An aspartate in a loop between two helices is the landmark of this site, a negative charge set between a tyrosine and a run of mostly nonpolar residues. The target is an HTH HARE-type domain-containing protein from Amniota, possibly just one domain of it, and the binder is an antibody Fv. Every structure and outcome here is a computed prediction, with no assay behind it.

Target: MKEMKQRRKKERTWAEAARLVLENYSDAPMTPKQILQVIEAEGLKEMRNGTSPLACLNAMLHSNSRGGDGLFYKLPGRISLFTLK

Starting Fv: VH: QVQLQQPGAELVKPGASVKLSCKASGYTFTTEFMNWVKQRPGQGLEWIGNIFPYDGKTNYNEKFKRKATLTVDTSSSTAYMQLSSLTSDDSAVYYCVRMELSLLEFDYWGQGTLVTVSA VL: DIVMTQAAPSVSVTPGESVSISCRSSKSLQNKYGVTRLYWFLQRPGQSPQLLIYRVSYRFSGVPDRFSGSGSGTAFTLRISRVEAEDVGVYYCLQSLRSTATFGAGTKLELK

The two are predicted to dock like this:
Amino acid sequence: MKEMKQRRKKERTWAEAARLVLENYSDAPMTPKQILQVIEAEGLKEMRNGTSPLACLNAMLHSNSRGGDGLFYKLPGRISLFTLK
Amino acid sequence: QVQLQQPGAELVKPGASVKLSCKASGYTFTTEFMNWVKQRPGQGLEWIGNIFPYDGKTNYNEKFKRKATLTVDTSSSTAYMQLSSLTSDDSAVYYCVRMELSLLEFDYWGQGTLVTVSA
Amino acid sequence: DIVMTQAAPSVSVTPGESVSISCRSSKSLQNKYGVTRLYWFLQRPGQSPQLLIYRVSYRFSGVPDRFSGSGSGTAFTLRISRVEAEDVGVYYCLQSLRSTATFGAGTKLELK
Repeated sequence: MKEMKQRRKKERTWAEAARLVLENYSDAPMTPKQILQVIEAEGLKEMRNGTSPLACLNAMLHSNSRGGDGLFYKLPGRISLFTLK
Repeated sequence: QVQLQQPGAELVKPGASVKLSCKASGYTFTTEFMNWVKQRPGQGLEWIGNIFPYDGKTNYNEKFKRKATLTVDTSSSTAYMQLSSLTSDDSAVYYCVRMELSLLEFDYWGQGTLVTVSA
Repeated sequence: DIVMTQAAPSVSVTPGESVSISCRSSKSLQNKYGVTRLYWFLQRPGQSPQLLIYRVSYRFSGVPDRFSGSGSGTAFTLRISRVEAEDVGVYYCLQSLRSTATFGAGTKLELK
């Protein structure tokens, strides 16, 4: 945990933070709320004022899972679950 | 409130199979792991395996891979473990245990089912 | 396969004093980013196990601060200060570095 925060030299994007979660913390596909809980608990991204973290993360995940070139895969179903491609 | 309900006991014959249930409530069943743990009388804990209910994918302790089969019924929020070819070594308490995925906490345990394998 | 060793099968302590319980792994439990999936559980007589500590040092909700976890790599310690009668039971460590898990054999805490 301290090592992760000490290595943070430049502000991470939501996509970079979510990738770190899904690559290194997750044993399974995760909801945006679950991903955000890890990002907050491990300090993987600084939050900016005037925005909803969950709304920002959710928008990025859905946007970055459309088409063939996205970083994330959204599993089919009512519950939005994401994994890495 | 998260709850995991297990039957208290099962009495079975050697060579038979038994299917143990774990009914979950109070959370979104499909998005957290369900784990199973064995404890023989007076002995320690052994991890058997887990299942992710959304897609049914399993991970097994190699020791139990030919003994236990984990499944779920998502419509009833129930996890199952079938134990096959029962012997006296299978007499134990079997717990179901939720692992919360975000913080990786093994946070809720069922009360356990005592399986007794007796001729 | 990762073997978890709790060298002491039991410890005895006078109520009000402190005790430490050790757990060692056959491999480092730390991943690339420093996350260590090491847990401590208490099983009181006649009860299901309950989570005390997750990821080495985080106390689970409702666990008193006289329980603390520490360690890194392959060596881990649960410390219990001001031991009370309700702390009697068996303490297990668990690793879950990958999608599988392994318990230590347990250490029974008894009062003198």

Numbering runs sequentially along each chain, with no antibody scheme applied. At the outset, the heavy-chain loops cover the target from Asp27 to Gln37 and reach a patch around Leu75, Ile79 and Leu81. The light chain meets the target's Leu20, Asn24, Tyr25, Asp27 and Glu42. Each design modifies the baseline, the best sequence so far, and is judged against it.

## Design 1

With heavy-chain F52Y/L104R, the modelled interaction gets weaker. In CDR-H2, Tyr52 keeps the packing on the target's Ala28 and Pro29 and adds a hydrogen bond to the Pro29 backbone. In CDR-H3, Arg104 trades leucine's glancing contact with target Tyr25 for a salt bridge to Asp27. The new bonds may not repay the cost of taking polar groups out of water. The starting Fv remains the baseline.

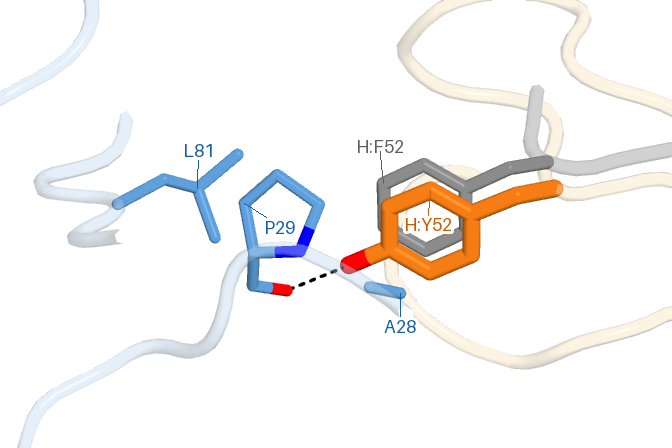
Heavy-chain F52Y beside target Ala28, Pro29 and Leu81, with the old side chain gray, the new one orange and target residues blue. Dashes in these pictures mark polar contacts in a single prediction; some don't hold up in repeat predictions, and the text doesn't count them.

## Design 2

Heavy-chain L101Q/S102A scores above the baseline. Leu101 in CDR-H3 only packs against the target's Met30 and Gln34, whereas glutamine keeps the Met30 contact and hydrogen bonds to Gln34 and the Pro29 backbone. Ala102 gives up serine's hydrogen bonds to target Gln34 and Gln37 but still packs on both. Glutamine's reach and polar tip plausibly suit this mixed surface, though the changes are not tested separately. Both are carried forward.

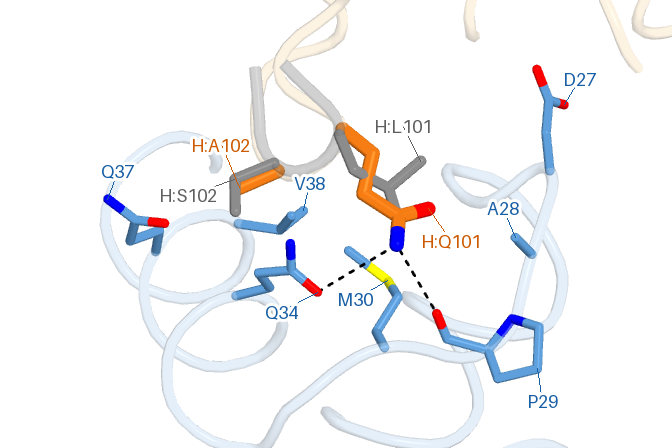
Heavy-chain L101Q/S102A with target Pro29, Met30, Gln34 and Gln37.

## Design 3

Combining heavy-chain T31N/L104F with light-chain V35L makes the modelled interface deteriorate. Heavy-chain Thr31, in CDR-H1, packs against the target's Thr31, Ile79 and Leu81; asparagine loses all that and keeps only the backbone hydrogen bond to Gln34. Heavy-chain Phe104 gains packing on target Tyr25, and light-chain Leu35 touches that ring as valine does. The lost packing at position 31 is the likeliest cost, and the baseline stands.

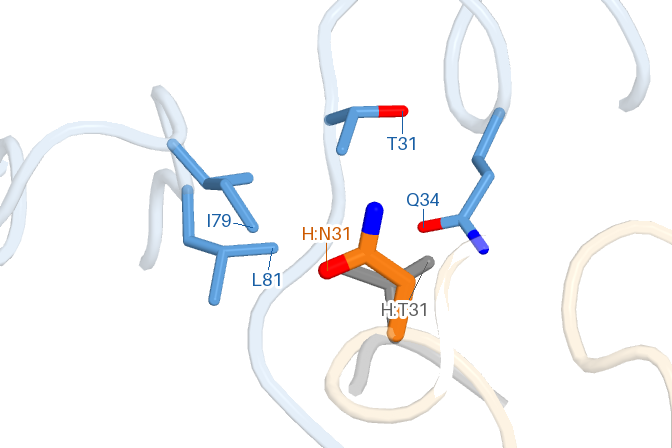
Heavy-chain T31N near target Thr31, Gln34, Ile79 and Leu81.

## Design 4

Heavy-chain T31S/A102W scores far below the baseline. No reliable binding mode emerges, so the new contacts cannot be read. Serine lacks the methyl group threonine offers to the Ile79 patch, and tryptophan may be too bulky where alanine lies against the target's Gln34 and Gln37. Neither is kept.

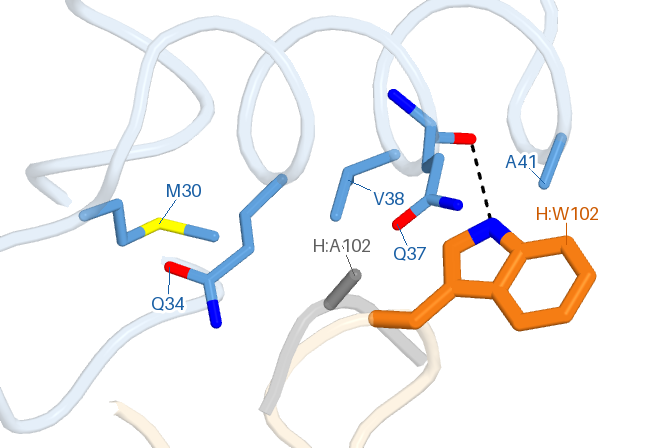
Heavy-chain A102W with target Gln34, Gln37, Val38 and Ala41.

## Design 5

Heavy-chain Y54T with light-chain R37L/Y58W is inferior by the score. Tyr54 in CDR-H2 lies on the target's Leu75 and Leu81 and hydrogen bonds to the Pro76 backbone, while the shorter threonine reaches only Leu81. Leucine at light-chain 37 forfeits the salt bridge to Asp27, and Trp58 merely grazes target Ala41 and Glu42. Either loss could account for the drop, and the changes are discarded.

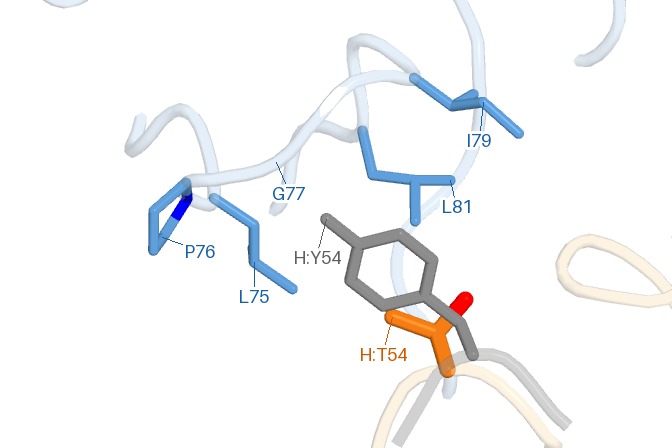
Heavy-chain Y54T facing target Leu75, Pro76, Ile79 and Leu81.

## Design 6

Light-chain Y33F/L97F makes the modelled interface improve. In the baseline, Tyr33 of CDR-L1 rests on the target's Glu23 and Asn24. Phenylalanine settles among Leu20, Asn24, Tyr25 and Leu44, a greasier setting that suits an aromatic ring. Position 97 in CDR-L3 has no lasting target contact with either residue, but could act through the shape of the loops. The pair enters the baseline.

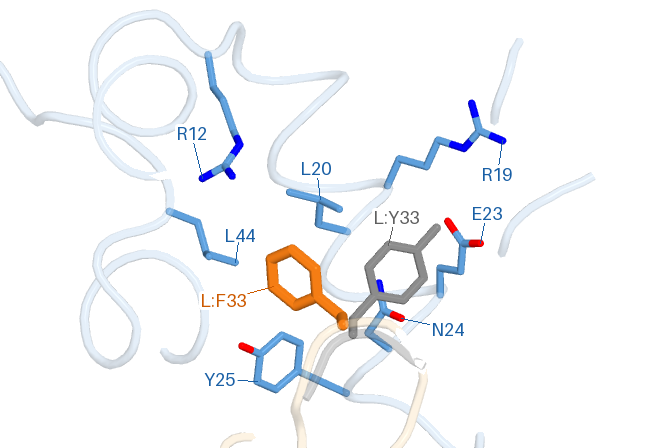
Light-chain Y33F among target Leu20, Glu23, Asn24, Tyr25 and Leu44.

## Design 7

The modelled interaction gets much weaker with heavy-chain T31N/L104W. Asn31 again sheds threonine's packing. Trp104 lies against target Tyr25 and hydrogen bonds to its backbone, but heavy-chain Gln101 loses its bond to Gln34 and light-chain Phe33 slips off Leu44. The large indole may be nudging its neighbours out of place. The baseline is retained.

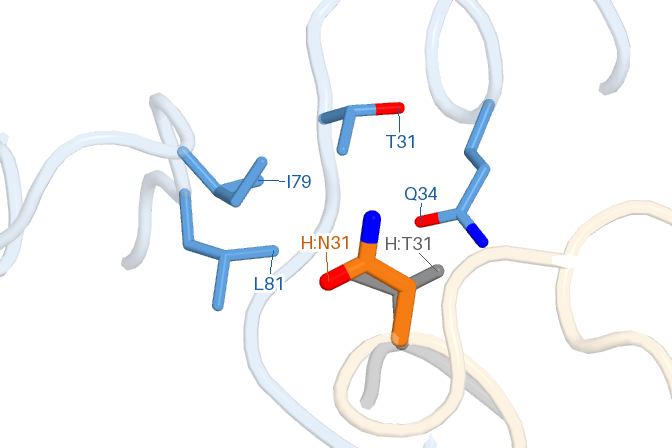
Heavy-chain T31N with target Thr31, Gln34, Ile79 and Leu81.

## Design 8

Heavy-chain F52V/Y54F plus light-chain Y58L is far inferior by the score. Valine touches target Ala28 but no longer covers Pro29, whose ring is a natural partner for an aromatic face. Phe54 keeps Leu75 and Leu81 while losing the Pro76 hydrogen bond, and Leu58 loses a marginal contact with Glu42. With the interface thinned in several places, blame is hard to assign, and nothing carries forward.

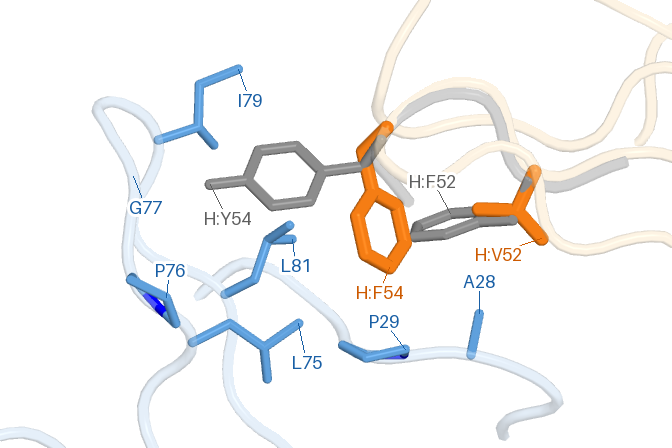
Heavy-chain F52V/Y54F opposite target Ala28, Pro29, Leu75, Pro76 and Leu81.

## Design 9

Under heavy-chain T28S/T31Q/F33R, all in CDR-H1, the modelled interface deteriorates sharply. Ser28 loses a faint contact with target Ile79, and Gln31 keeps most of threonine's contacts but misses Leu81. Arg33 forms a salt bridge to Asp27 while giving up phenylalanine's packing on Ala28, and heavy-chain Gln101 loses its Gln34 bond. With some packing gained elsewhere, the contacts hardly explain so large a fall. The baseline holds.

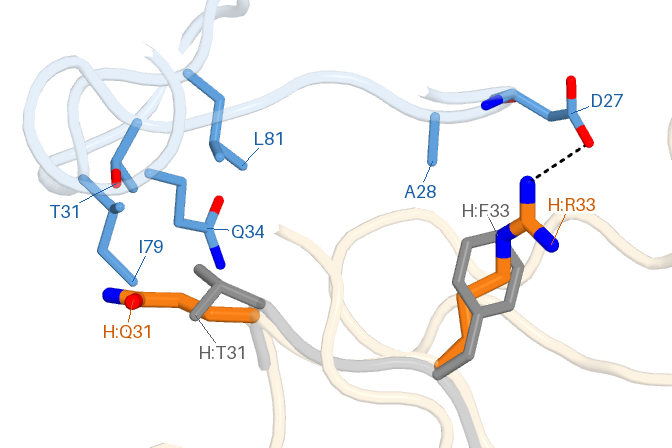
Heavy-chain T31Q/F33R with target Asp27, Ala28, Thr31, Ile79 and Leu81.

## Design 10

Heavy-chain E32D/F33M/M99F scores about level with the baseline. Asp32 preserves glutamate's hydrogen bond to target Gln34 despite being shorter. Met33 leaves Asp27 and only brushes Ala28, and position 99 in CDR-H3 remains at the fringe of Asp27. New packing by heavy-chain Phe52 on Leu81 and Gln101 on Gln34 may offset the loss. The changes are not adopted.

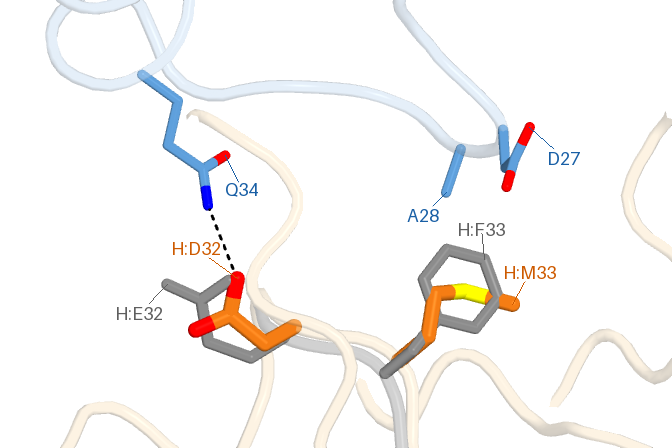
Heavy-chain E32D/F33M near target Asp27, Ala28 and Gln34.

## Design 11

Heavy-chain T31V with light-chain R98E leaves the modelled interaction essentially unchanged. Valine, nearly threonine's shape, retains all its contacts and also packs on target Gln34. This suggests that a compact branched side chain matters more here than a hydroxyl. Position 98 in CDR-L3 stays off the target with either charge. The baseline stays.

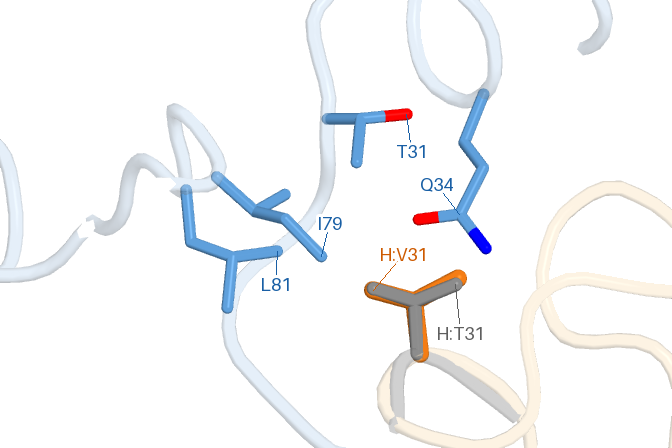
Heavy-chain T31V against target Thr31, Gln34, Ile79 and Leu81.

## Design 12

Heavy-chain E100D with light-chain K32Y/R55S falls far below the baseline in score. The model finds no dependable pose. Glu100 only skims target Gln37 in the baseline, but Lys32 in CDR-L1 and Arg55 in CDR-L2 form salt bridges to Glu23 and Glu42. Removing both positive charges from an acidic surface is the probable cause, and the design is set aside.

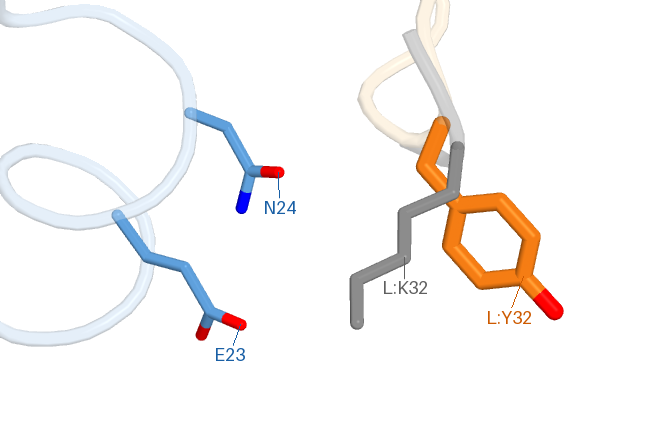
Light-chain K32Y laid onto the earlier design's pose, beside target Glu23 and Asn24.

## Design 13

By the score, heavy-chain F33K/Y54F is about equal to the baseline. Lys33 leaves target Ala28 but forms a salt bridge and a backbone hydrogen bond with Asp27. Phe54 again packs without the Pro76 bond. Elsewhere some packing is gained, while heavy-chain Gln101 loses its hydrogen bonds. Since Y54F is tolerated here, F52V becomes the likelier culprit in design 8. The baseline is unchanged.

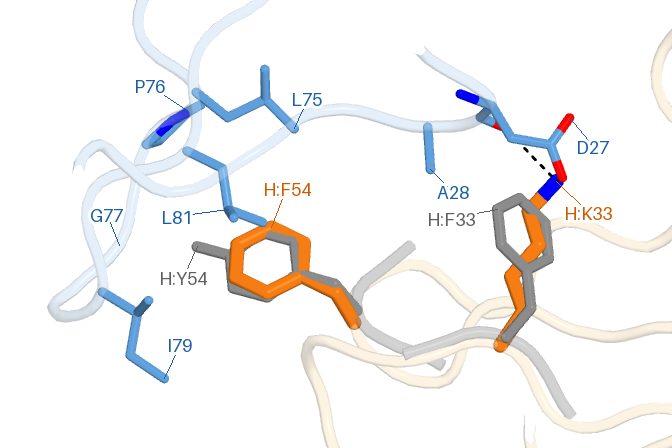
Heavy-chain F33K/Y54F with target Asp27, Ala28, Leu75, Pro76 and Leu81.

## Design 14

The modelled interaction gets stronger with heavy-chain F33I/M99F/E105A. Ile33 packs on target Asp27 and Ala28 just as phenylalanine does, Phe99 barely reaches Asp27, and position 105 in CDR-H3 has no steady contact before or after. Heavy-chain Phe52 gains Leu81 and Tyr54 gains Ile79, while Gln101 loses its bond to Gln34 and Ala102 its packing there. The contacts give no clear cause, though removing a negative charge may help against an acidic site. All three changes join the baseline.

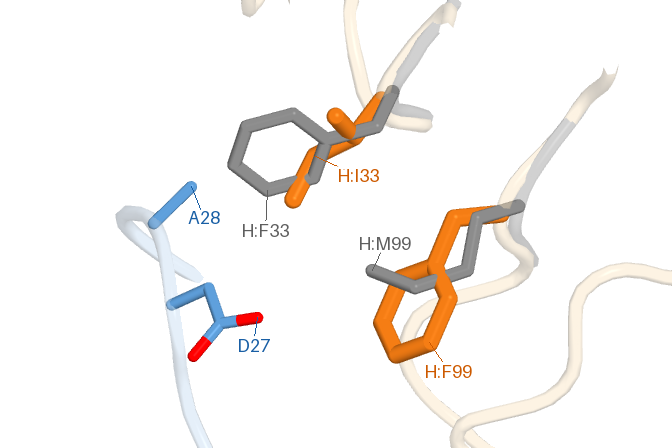
Heavy-chain F33I/M99F beside target Asp27 and Ala28.

## Design 15

Light-chain F33Y/S99M makes no real difference to the score. The restored tyrosine keeps phenylalanine's packing and adds a hydrogen bond to target Arg12. In CDR-L3, Met99 replaces serine's hydrogen bond to Asp27 with packing. Gain and loss may cancel, or both may be minor. Neither change is kept.

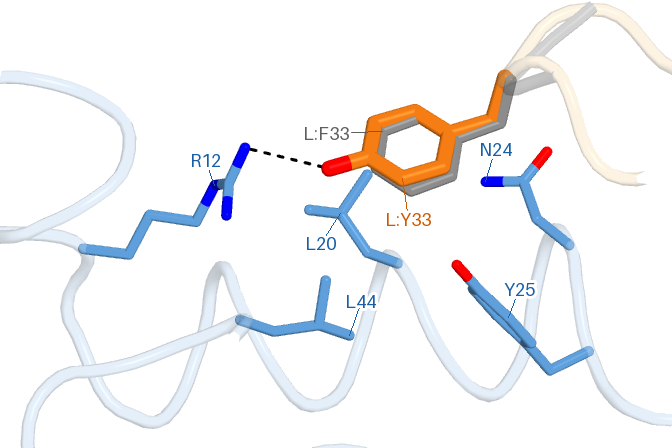
Light-chain F33Y with target Arg12, Leu20, Asn24, Tyr25 and Leu44.

## Design 16

With heavy-chain Y54H/Q101S, the modelled interface deteriorates. His54 keeps the Pro76 hydrogen bond and the Leu81 contact but loses target Leu75 and Ile79. Ser101 drops the bond to Pro29 and only grazes Met30, Gln34 and Val38. Both side chains appear too small for the job, and the baseline stands.

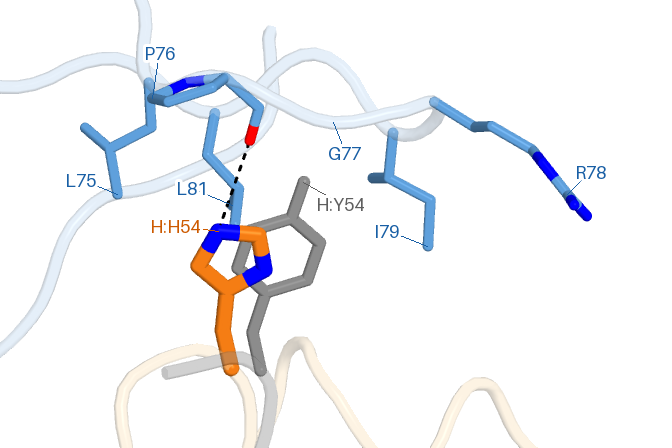
Heavy-chain Y54H facing target Leu75, Pro76, Ile79 and Leu81.

## Design 17

Heavy-chain G56S with light-chain F33Y scores much the same as the baseline, and is not adopted. Position 56 in CDR-H2 stays clear of the target, while Tyr33 again keeps the packing and bonds to Arg12. The two rings look interchangeable in this setting, which cautions against crediting the gain in design 6 to hydroxyl removal alone.

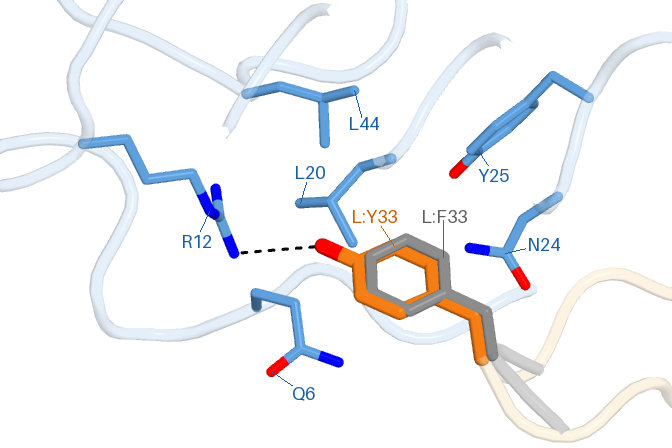
Light-chain F33Y among target Arg12, Leu20, Asn24, Tyr25 and Leu44.

## The resulting Fv

The best overall is design 14, carrying heavy-chain F33I/M99F/L101Q/S102A/E105A and light-chain Y33F/L97F. It scores far above the starting Fv, and its interface is predicted with confidence.

Final Fv: VH: QVQLQQPGAELVKPGASVKLSCKASGYTFTTEIMNWVKQRPGQGLEWIGNIFPYDGKTNYNEKFKRKATLTVDTSSSTAYMQLSSLTSDDSAVYYCVRFEQALLAFDYWGQGTLVTVSA VL: DIVMTQAAPSVSVTPGESVSISCRSSKSLQNKFGVTRLYWFLQRPGQSPQLLIYRVSYRFSGVPDRFSGSGSGTAFTLRISRVEAEDVGVYYCLQSFRSTATFGAGTKLELK

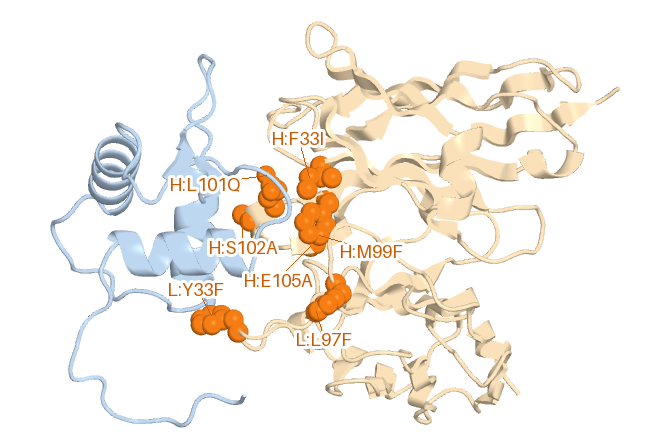
The whole final complex, with the target pale blue, the binder pale orange and side chains that differ from the start as orange spheres.

## What this target wants

The predictions favor aromatic rings on the target's nonpolar patches: phenylalanine at heavy-chain 52 over Pro29, tyrosine or phenylalanine at heavy-chain 54 over Leu75 and Leu81, and either ring at light-chain 33 among Leu20, Tyr25 and Leu44. Heavy-chain 31 does best with threonine or valine against Ile79. In CDR-H3, the favored pairing is Gln101, reaching the Pro29 backbone and Met30, with a small Ala102 against Gln37. Heavy-chain 33 is more permissive, with isoleucine in the best design.

They also favor keeping light-chain Lys32, Arg37 and Arg55 opposite the target's Glu23, Asp27 and Glu42, although extra positive charge aimed at Asp27 brings no predicted gain. Since changes come in groups, the warnings are inferences: avoid stripping those salt bridges, shrinking heavy-chain 52, 54 or 101, placing asparagine at heavy-chain 31, or adding bulk at heavy-chain 102 and 104.